Interviewer: The target is a BolA/IbaG family iron-sulfur metabolism protein from Sphingomonadales.

Its sequence is: MTVAQEMETLLKGAFAPSKLEIINDSAKHSGHSGDDGSGESHFTIVIESEHFSGVSRLNRQRKINGALGDIPGQRVHALAIKASAPDE

The starting antibody Fv, numbered sequentially along each chain, is: VH: QVQLVQSGAEVKKPGASVKVSCKASGYTFTDSYINWVRQAPGQGLEWMGWIDAEDGGTDYAQKVQGRVTMTADTSTSTAYMDLRSLRSDDTAVYYCARILPGYSPHALDVWGQGTTVTVSS VL: DIVMTQTPLSLSVTPGQPASISCKSSQSLLLFPGLTLLYWYLQKPGQPPQLLIYELSKRASGVPDRFSGSGSGTDFTLKISRVEAEDVGIYYCMQAVSDTYTFGQGTKVEIK

Folding the sequences together gives this model.
């Protein structure tokens, strides 16, 4: 199971998103600081969920990091999050 | 070495403005939100707001709303806090501190050295 | 605004003895199951604040294990199992669950 598949499972379970896209950006950052050579170090998450309604931009990111457990900072070096609510 | 280095001390008269700089080094500046926190002499910490270094989005504490502007220059990895219409109770040490939203601890983990702003007539 | 209330405001501790600081919030700091946005900072004399504990009980990098955070909902505690001279300073709790971050008043810890 790839890191992206694990993240997808965790995010679907936590937020039941209406939109979810997990983009592996690792190849764009090969050889840079934070690249561990795994091909799974840099990701962009685009997610839409009602759980983000009324939640600040930063706290949406905190909710997502909370749902992902130790993946951010341990297995994924860089995580860009584009979180929205359906009413936006 | 990750660090935030702030501009030097300022002495201002009431009604003036002050602009404090916060230069980041040792990490990717655009990954961070730069927060501003002040501390009046002998007092506790008061959060003023933050700026997203990537897109310039801001959120300000209600007490300073309308008097503060936070900006970021990605070409120099520097954040700025501009406080206008200064009053004597704005006398404080002003700190910048970062949050990396995508990285543990998702908290104010690195602080600048502080900038003393004195407002006196 | 979420009001953060620390007790005591001042502590004088014999070296090697434990210390305990209480922080109470005016509302719950739970953002998400298993995620309580309560933080502890230490400001040593003449220094900026430094992060000690994040998300209720997690120690920041480089923070010794004699520091521990605990609590639930609105009632939180920082414990120092054996106070050392380098632990002198002002301890602040902070919440980040609302759009406006707020700090407690601070607890000054001194060595007897």
């Amino acid at each position: 199971m790839t890191v992206a598949q694990e993240m997808e499972t965790l995010l679907k379970g936590a937020f039941a998103p209406s939109k979810l896209e997990i983009i592996n950006d690792s190849a764009k950052h090969s050889g840079h600081s934070g690249d561990d050579g795994s091909g799974e170090s840099h990701f962009t998450i685009v997610i839409e969920s009602e759980h983000f309604s009324g939640v600040s931009r930063l706290n949406r990111q905190r909710k997502i990091n909370g749902a992902l457990g130790d993946i951010p900072g341990q297995r994924v070096h860089a995580l860009a999050i584009k979180a929205s609510a359906p009413d936006e | 070495q990750v660090q935030l280095v702030q501009s030097g001390a300022e002495v201002k008269k009431p009604g003036a403005s002050v602009k404090v700089s916060c230069k980041a080094s040792g990490y990717t500046f655009t990954d961070s939100y730069i927060n501003w926190v002040r501390q009046a002499p002998g007092q506790g910490l008061e959060w003023m707001g933050w700026i997203d270094a990537e897109d310039g989005g801001t959120d300000y504490a209600q007490k300073v709303q309308g008097r503060v502007t936070m900006t970021a220059d990605t070409s120099t990895s520097t954040a700025y806090m501009d406080l206008r219409s200064l009053r004597s109770d704005d006398t404080a040490v002003y700190y910048c501190a970062r949050i990396l939203p995508g990285y543990s601890p998702h908290a104010l983990d690195v602080w600048g050295q502080g900038t003393t702003v004195t407002v006196s007539s | 605004d979420i009001v953060m209330t620390q007790t005591p405001l001042s502590l004088s501790v014999t070296p090697g003895q434990p210390a305990s600081i209480s922080c109470k919030s005016s509302q719950s700091l739970l953002l998400f199951p298993g995620l309580t946005l309560l933080y502890w900072y230490l400001q040593k004399p003449g220094q900026p604040p430094q992060l000690l504990i994040y998300e209720l009980s997690k120690r920041a990098s480089g923070v010794p294990d004699r520091f521990s955070g605990s609590g639930s909902g609105t009632d939180f505690t920082l414990k120092i199992s054996r106070v050392e001279a380098e632990d002198v300073g002002i301890y602040y709790c902070m919440q980040a669950v609302s759009d406006t971050y707020t700090f407690g008043q601070g607890t000054k810890v001194e060595i007897k």

Designer: Every structure here, and every gain, loss or tie, is a computational estimate rather than a measurement.

Interviewer: What does heavy-chain aspartate 52 to tyrosine do?

Designer: Predicted binding is about the same. In CDR-H2, Asp52 forms a salt bridge with target Arg57, whereas tyrosine lies against that arginine. The packing may make up for the lost charge pair. The starting design remains the parent, the best so far.

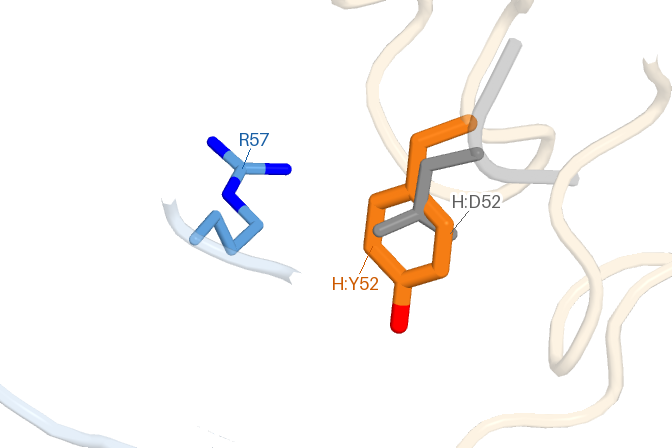
Heavy-chain aspartate 52 to tyrosine beside target Arg57, with the old side chain gray, the new one orange and the target blue. These views use one predicted model apiece and draw its polar contacts as dashes; the text counts only contacts that most of the models share.

Interviewer: And heavy-chain aspartate 55 to valine, in the same loop?

Designer: It is computed to be neutral, so the parent stays. Asp55 also pairs with target Arg57, while valine makes no lasting contact with the target. This salt bridge seems dispensable, perhaps because heavy-chain Asp52 still supplies one.

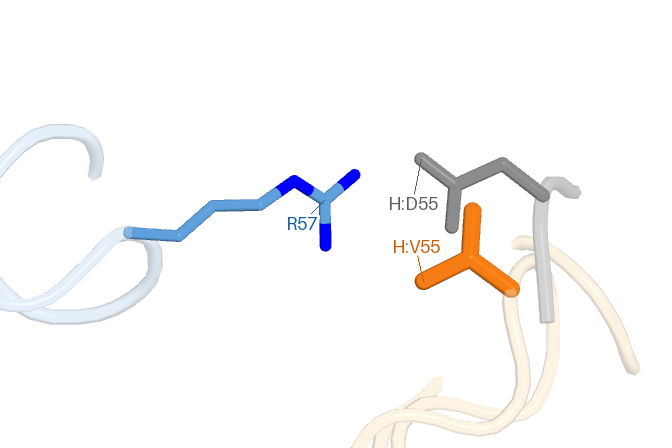
Heavy-chain aspartate 55 to valine, with target Arg57.

Interviewer: What about heavy-chain tyrosine 33 to valine with light-chain alanine 96 to threonine?

Designer: That mutant comes out behind in the prediction and is dropped. Heavy-chain Val33 still meets target Leu58. Light-chain Thr96 packs and hydrogen-bonds with target Arg62, where alanine had a backbone hydrogen bond with target Asn59. The antibody shifts, gaining some packing but losing other contacts, including the hydrogen bond from heavy-chain His106 to target Asn65. Either substitution could be responsible.

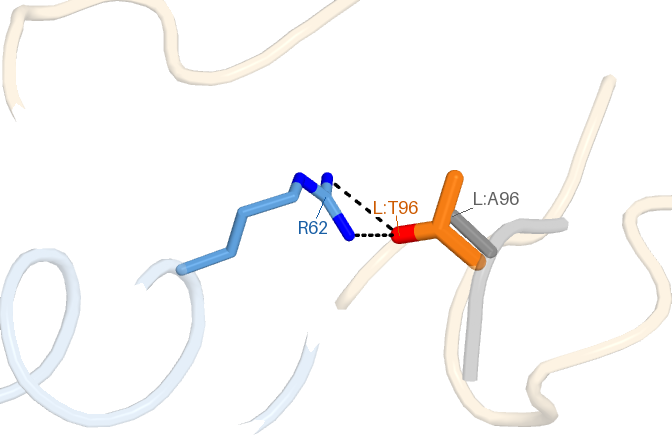
Light-chain alanine 96 to threonine near target Arg62, with the parent overlaid on the mutant's pose.

Interviewer: Suppose heavy-chain isoleucine 99 to leucine and glycine 102 to aspartate join light-chain leucine 31 to asparagine and tyrosine 39 to tryptophan.

Designer: They are predicted to impair binding severely. In a shifted pose, heavy-chain Leu99 keeps contact with target Leu58, and heavy-chain Asp102 gains a salt bridge to target Arg57 and a hydrogen bond to Gln61. But light-chain Asn31 gives up leucine's packing against target Asn59, Arg62 and Lys63, and light-chain Trp39 loses tyrosine's slight touch on Arg62. The new polar contacts apparently cannot offset the disruption, and the parent stands.

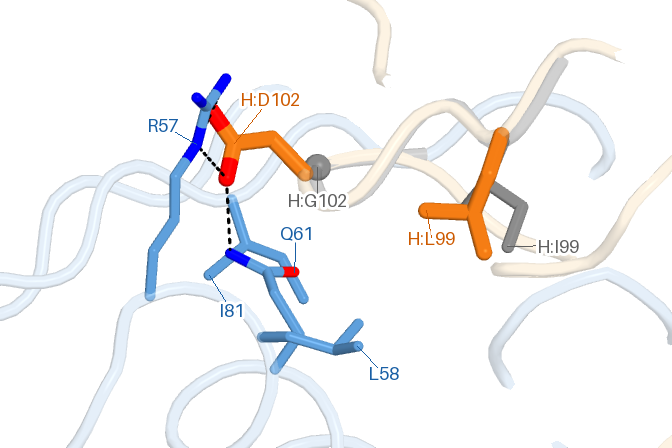
Heavy-chain glycine 102 to aspartate and isoleucine 99 to leucine near target Arg57, Leu58 and Gln61, with the parent overlaid on the mutant's pose.

Interviewer: How does light-chain aspartate 99 to phenylalanine fare?

Designer: It is far less likely to bind, by the model, and is set aside. This CDR-L3 aspartate only grazes target Ser56, yet the mutant cannot be placed reliably on the target. A bulky ring may not fit there, but the contacts do not explain so large an effect.

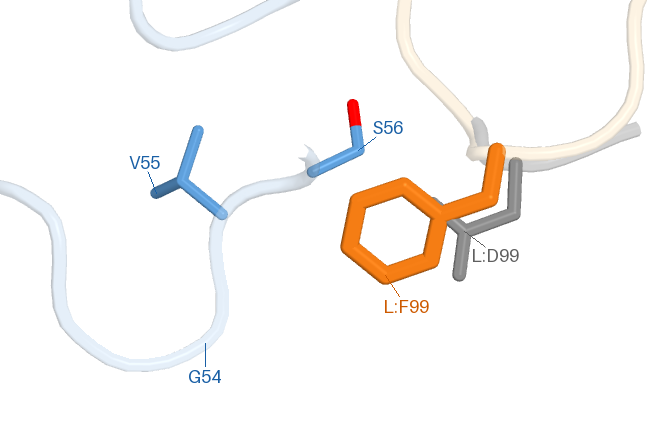
Light-chain aspartate 99 to phenylalanine, overlaid on the parent's pose near target Gly54, Val55 and Ser56.

Interviewer: What if heavy-chain aspartate 52 to tyrosine is paired with heavy-chain proline 101 to leucine?

Designer: The pair is predicted to improve binding and becomes the parent. Tyr52 again rests on target Arg57, and Leu101, like the proline, contacts target Leu58 and Gln61. Elsewhere in CDR-H3, Gly102 gains a backbone hydrogen bond to target Gln61, and heavy-chain His106 settles against target Leu58 and Arg62. Since Tyr52 alone is neutral, Leu101 probably matters, alone or with it. Removing proline's backbone constraint may let the loop fit more closely.

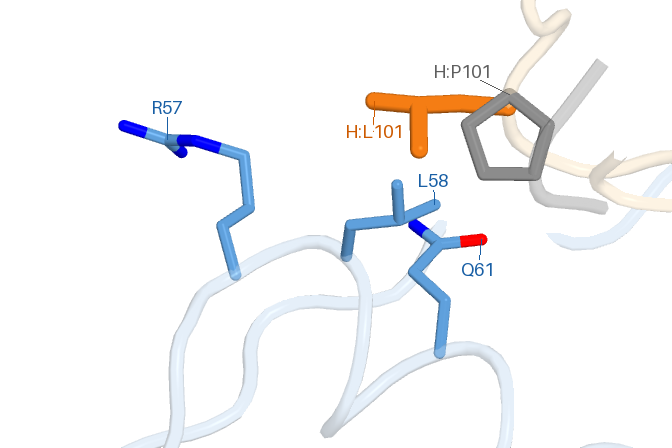
Heavy-chain proline 101 to leucine, with target Arg57, Leu58 and Gln61.

Interviewer: Take heavy-chain tyrosine 33 to arginine and tyrosine 103 to leucine, plus light-chain leucine 31 to valine and phenylalanine 32 to isoleucine.

Designer: That set is computed to be highly unfavorable and is not kept. In the parent, the tyrosines cover target Leu58, His77 and Ala78, while the light-chain pair covers target Ala14, Phe15, Asn59 and Lys63. The mutant has no trustworthy pose. Losing three aromatic rings and putting a charge beside Leu58 are plausible causes, but they cannot be separated.

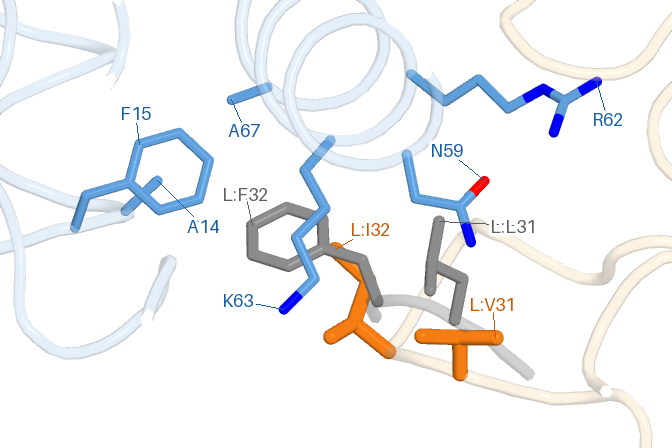
Light-chain phenylalanine 32 to isoleucine and leucine 31 to valine, overlaid on the parent's pose near target Ala14, Phe15, Asn59 and Lys63.

Interviewer: And heavy-chain tyrosine 52 to aspartate, leucine 101 to proline, glycine 102 to serine and tyrosine 103 to histidine?

Designer: The prediction puts this mutant behind the parent, which stays. Asp52 regains its salt bridge to target Arg57, and Ser102 bonds to the backbone of target Leu79, where glycine bonded to Gln61. However, Pro101 retains only target Leu58, His103 merely brushes target His77, and heavy-chain His106 loses its added packing. Thinner CDR-H3 packing may outweigh the polar gains.

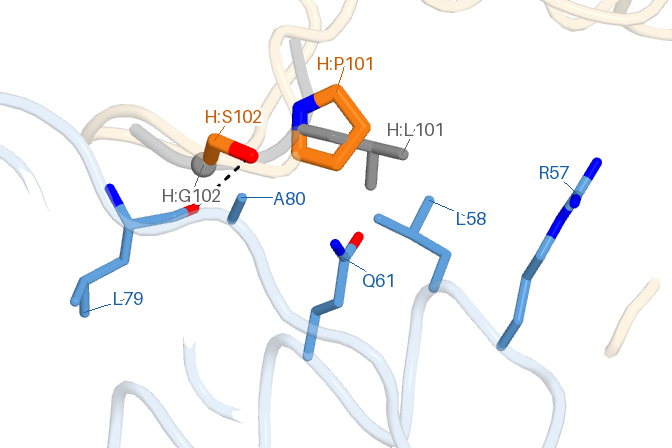
Heavy-chain glycine 102 to serine and leucine 101 to proline, with target Leu58, Gln61 and Leu79.

Interviewer: What about light-chain aspartate 99 to asparagine?

Designer: Predicted binding hardly moves, and the parent is retained. Both side chains just reach target Ser56, and a hydrogen bond to target Asn65 passes from heavy-chain His106 to Ser104. The charge looks unnecessary, which suggests that phenylalanine's problem here is its size or hydrophobicity.

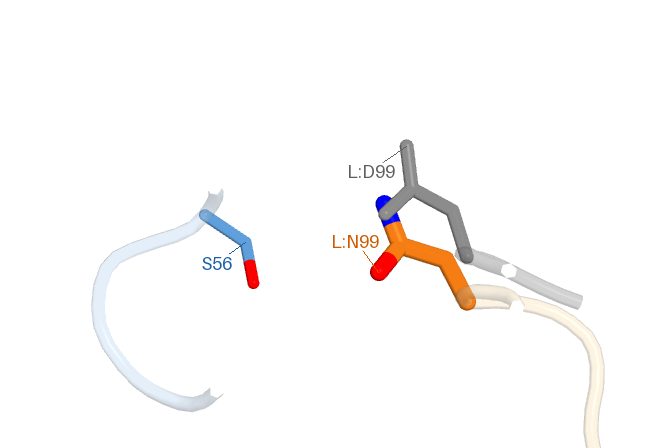
Light-chain aspartate 99 to asparagine, with target Ser56.

Interviewer: Consider heavy-chain tyrosine 33 to lysine, leucine 101 to isoleucine and tyrosine 103 to arginine, with light-chain leucine 35 to asparagine.

Designer: By the model, this mutant is much less likely to bind, so it is discarded. The parent's residues lie against target Leu58, Gln61, Arg62, His77 and Ala78, but the mutant's placement is too uncertain to read contacts from. Added positive charges may suit this arginine-rich surface poorly.

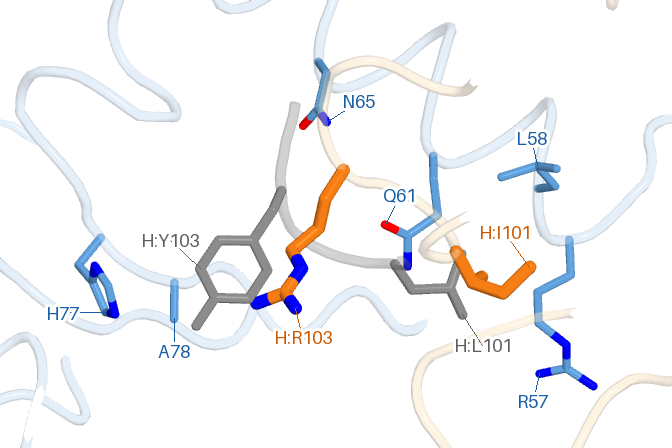
Heavy-chain leucine 101 to isoleucine and tyrosine 103 to arginine, overlaid on the parent's pose near target Leu58, Gln61, His77 and Ala78.

Interviewer: What does heavy-chain histidine 106 to leucine do?

Designer: It comes out ahead in the prediction and is carried forward. Leucine gives up histidine's hydrogen bond to target Asn65 but keeps the backbone bond to Arg62, and extends the packing on target Leu58, Arg62 and Asn65 to Gln61. Light-chain Phe32 also picks up target His51. A nonpolar side chain seems to suit this helix face, where even polar residues offer carbon chains to lean on.

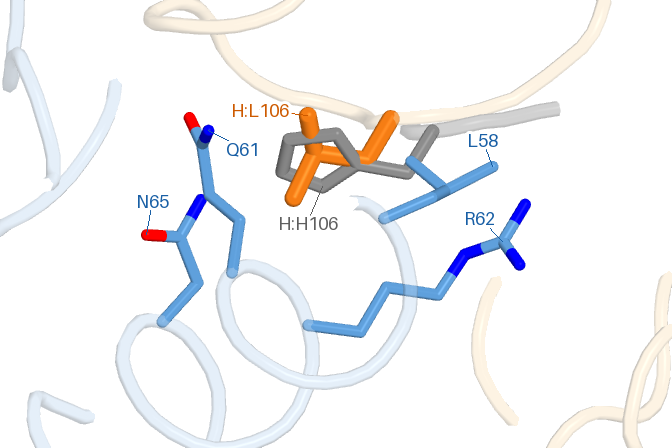
Heavy-chain histidine 106 to leucine, with target Leu58, Gln61, Arg62 and Asn65.

Interviewer: How about heavy-chain isoleucine 99 to glutamate, with light-chain leucine 31 to aspartate, leucine 37 to aspartate and alanine 96 to asparagine?

Designer: Together they are predicted to impair binding, and none is kept. Heavy-chain Glu99 trades packing on target Leu58 for a salt bridge to Arg62, and light-chain Asp31 trades its packing for one to target Lys63. Light-chain Asn96 engages target Arg62 as Asp37 largely lets go of it. Heavy-chain Gly102 and Leu106 lose backbone hydrogen bonds too. Charged groups are costly to pull from water, and these bridges may not repay that cost and the lost packing.

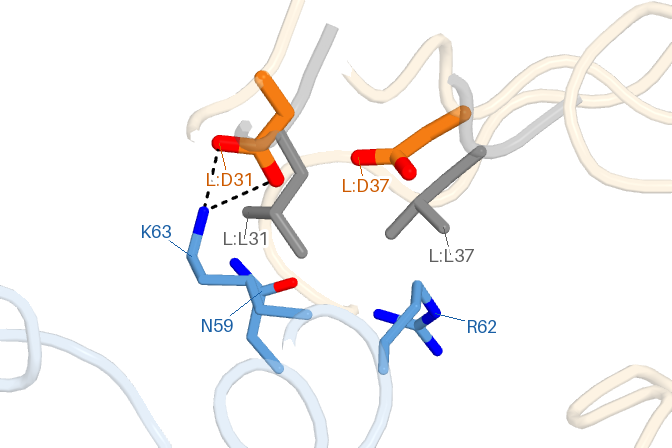
Light-chain leucine 31 to aspartate and leucine 37 to aspartate, with target Asn59, Arg62 and Lys63.

Interviewer: And heavy-chain tyrosine 52 to aspartate with heavy-chain tyrosine 103 to phenylalanine?

Designer: This is computed to be unfavorable, leaving the parent in place. Asp52 swaps packing on target Arg57 for a salt bridge, and Phe103 adds target Pro72 and Gly73 to His77 and Ala78. Meanwhile, heavy-chain Gly102 loses a backbone hydrogen bond with target Leu79, and light-chain Phe32 leaves target His51. These mixed contacts do not clearly explain the result.

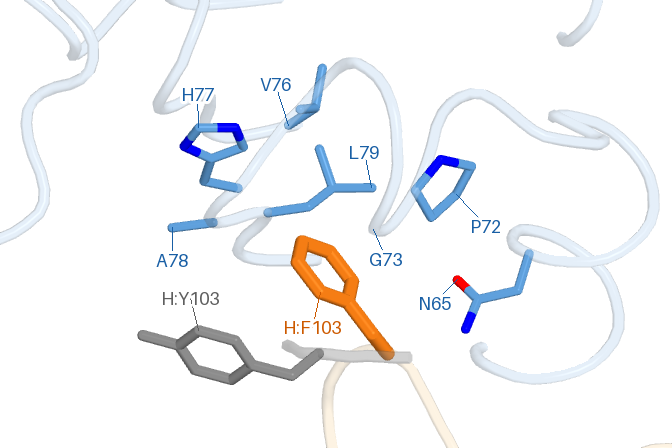
Heavy-chain tyrosine 103 to phenylalanine, with target Pro72, Gly73, His77 and Ala78.

Interviewer: What follows from heavy-chain tyrosine 103 to histidine and leucine 106 to serine?

Designer: The mutant is less likely to bind, by the model, and is passed over. His103 keeps only a faint contact with target His77. Ser106 preserves the backbone bond to target Arg62 but none of leucine's packing. Both smaller side chains cover less of the target, so either may contribute.

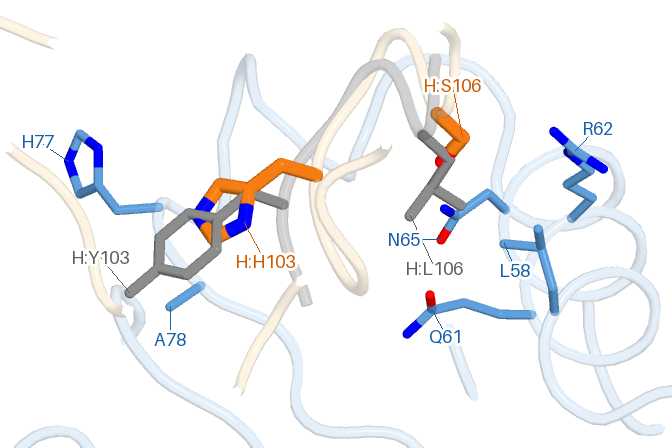
Heavy-chain leucine 106 to serine and tyrosine 103 to histidine, with target Leu58, Arg62, Asn65 and His77.

Interviewer: What about heavy-chain leucine 100 to serine, serine 104 to tyrosine and proline 105 to isoleucine, with light-chain leucine 35 to valine?

Designer: The combination is computed to be favorable and becomes the parent. Where Ser104 bonded to the backbone of target Pro72, Tyr104 lies across target Pro72 and Gly73 and makes a backbone hydrogen bond to Asn65. Heavy-chain positions 100 and 105 have no stable target contact before or after, and light-chain Val35 loses most of leucine's contact with target Arg62 and Lys63. Heavy-chain Leu101 takes over Gly102's bond to target Gln61, while the loop's contacts with target Leu79 and His77 lapse. The new ring or a reshaped loop could explain the gain, but no substitution is isolated.

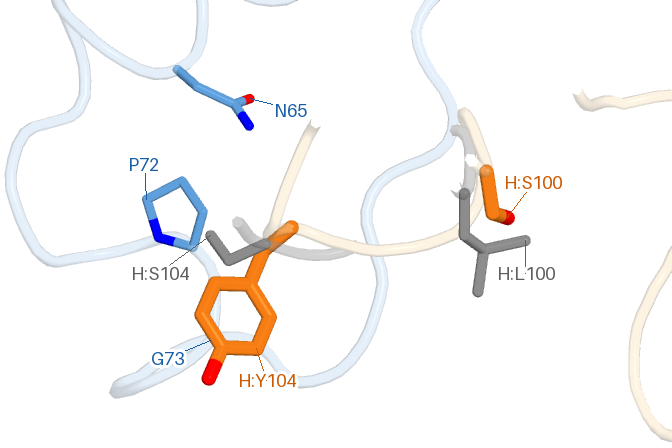
Heavy-chain serine 104 to tyrosine and leucine 100 to serine, with target Asn65, Pro72 and Gly73.

Interviewer: And light-chain tyrosine 39 to phenylalanine?

Designer: It comes out about level in the prediction, so tyrosine stays. Removing the hydroxyl removes a hydrogen bond to target Arg62 and leaves only a glancing contact, suggesting that bond contributes little.

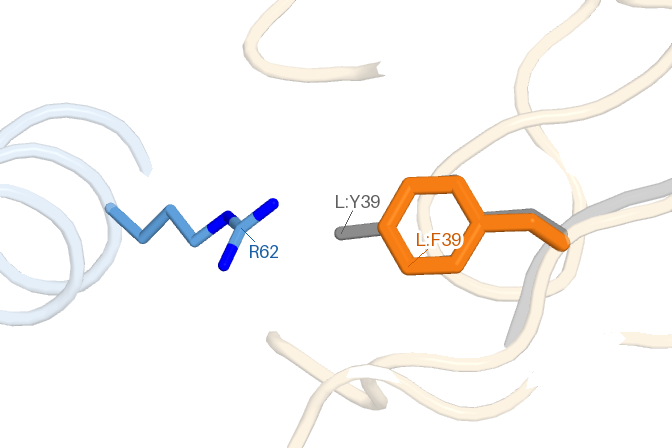
Light-chain tyrosine 39 to phenylalanine, with target Arg62.

Interviewer: Which design is best overall?

Designer: The current parent, which has a confidently modelled interface and is predicted to bind far better than the start. It carries heavy-chain Tyr52, Ser100, Leu101, Tyr104, Ile105 and Leu106, and light-chain Val35.

Its sequence is: VH: QVQLVQSGAEVKKPGASVKVSCKASGYTFTDSYINWVRQAPGQGLEWMGWIYAEDGGTDYAQKVQGRVTMTADTSTSTAYMDLRSLRSDDTAVYYCARISLGYYILALDVWGQGTTVTVSS VL: DIVMTQTPLSLSVTPGQPASISCKSSQSLLLFPGVTLLYWYLQKPGQPPQLLIYELSKRASGVPDRFSGSGSGTDFTLKISRVEAEDVGIYYCMQAVSDTYTFGQGTKVEIK

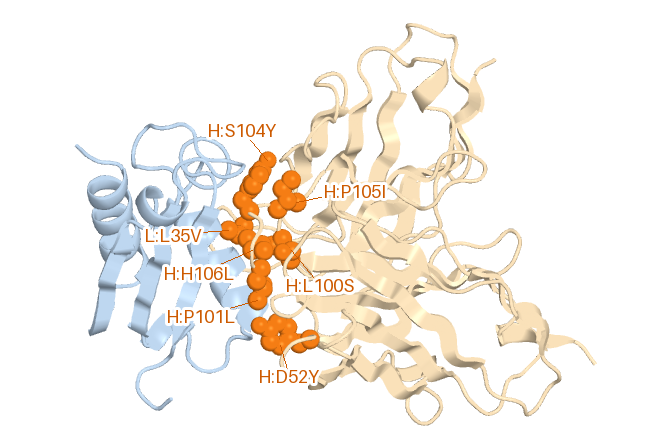
The whole final complex, with the target pale blue, the antibody pale orange and side chains that differ from the start as orange spheres.

Interviewer: What does this target want from a binder?

Designer: The predictions favor nonpolar packing along the target helix from Arg57 to Ala67, backed by backbone hydrogen bonds from CDR-H3. On the heavy chain, that means leucines at 101 and 106, with Tyr33, Trp50 and Ile99 around target Leu58. Heavy-chain Tyr52 covers target Arg57, and Tyr104 reaches the target's Pro72 loop, though each comes out ahead only in combination. On the light chain, hydrophobic Leu31, Phe32 and Leu37 cover target Phe15, Arg62 and Lys63.

The predictions disfavor phenylalanine at light-chain 99, where a small polar residue serves. They also disfavor combinations that replace packing residues with charged or small polar ones, even when new salt bridges form.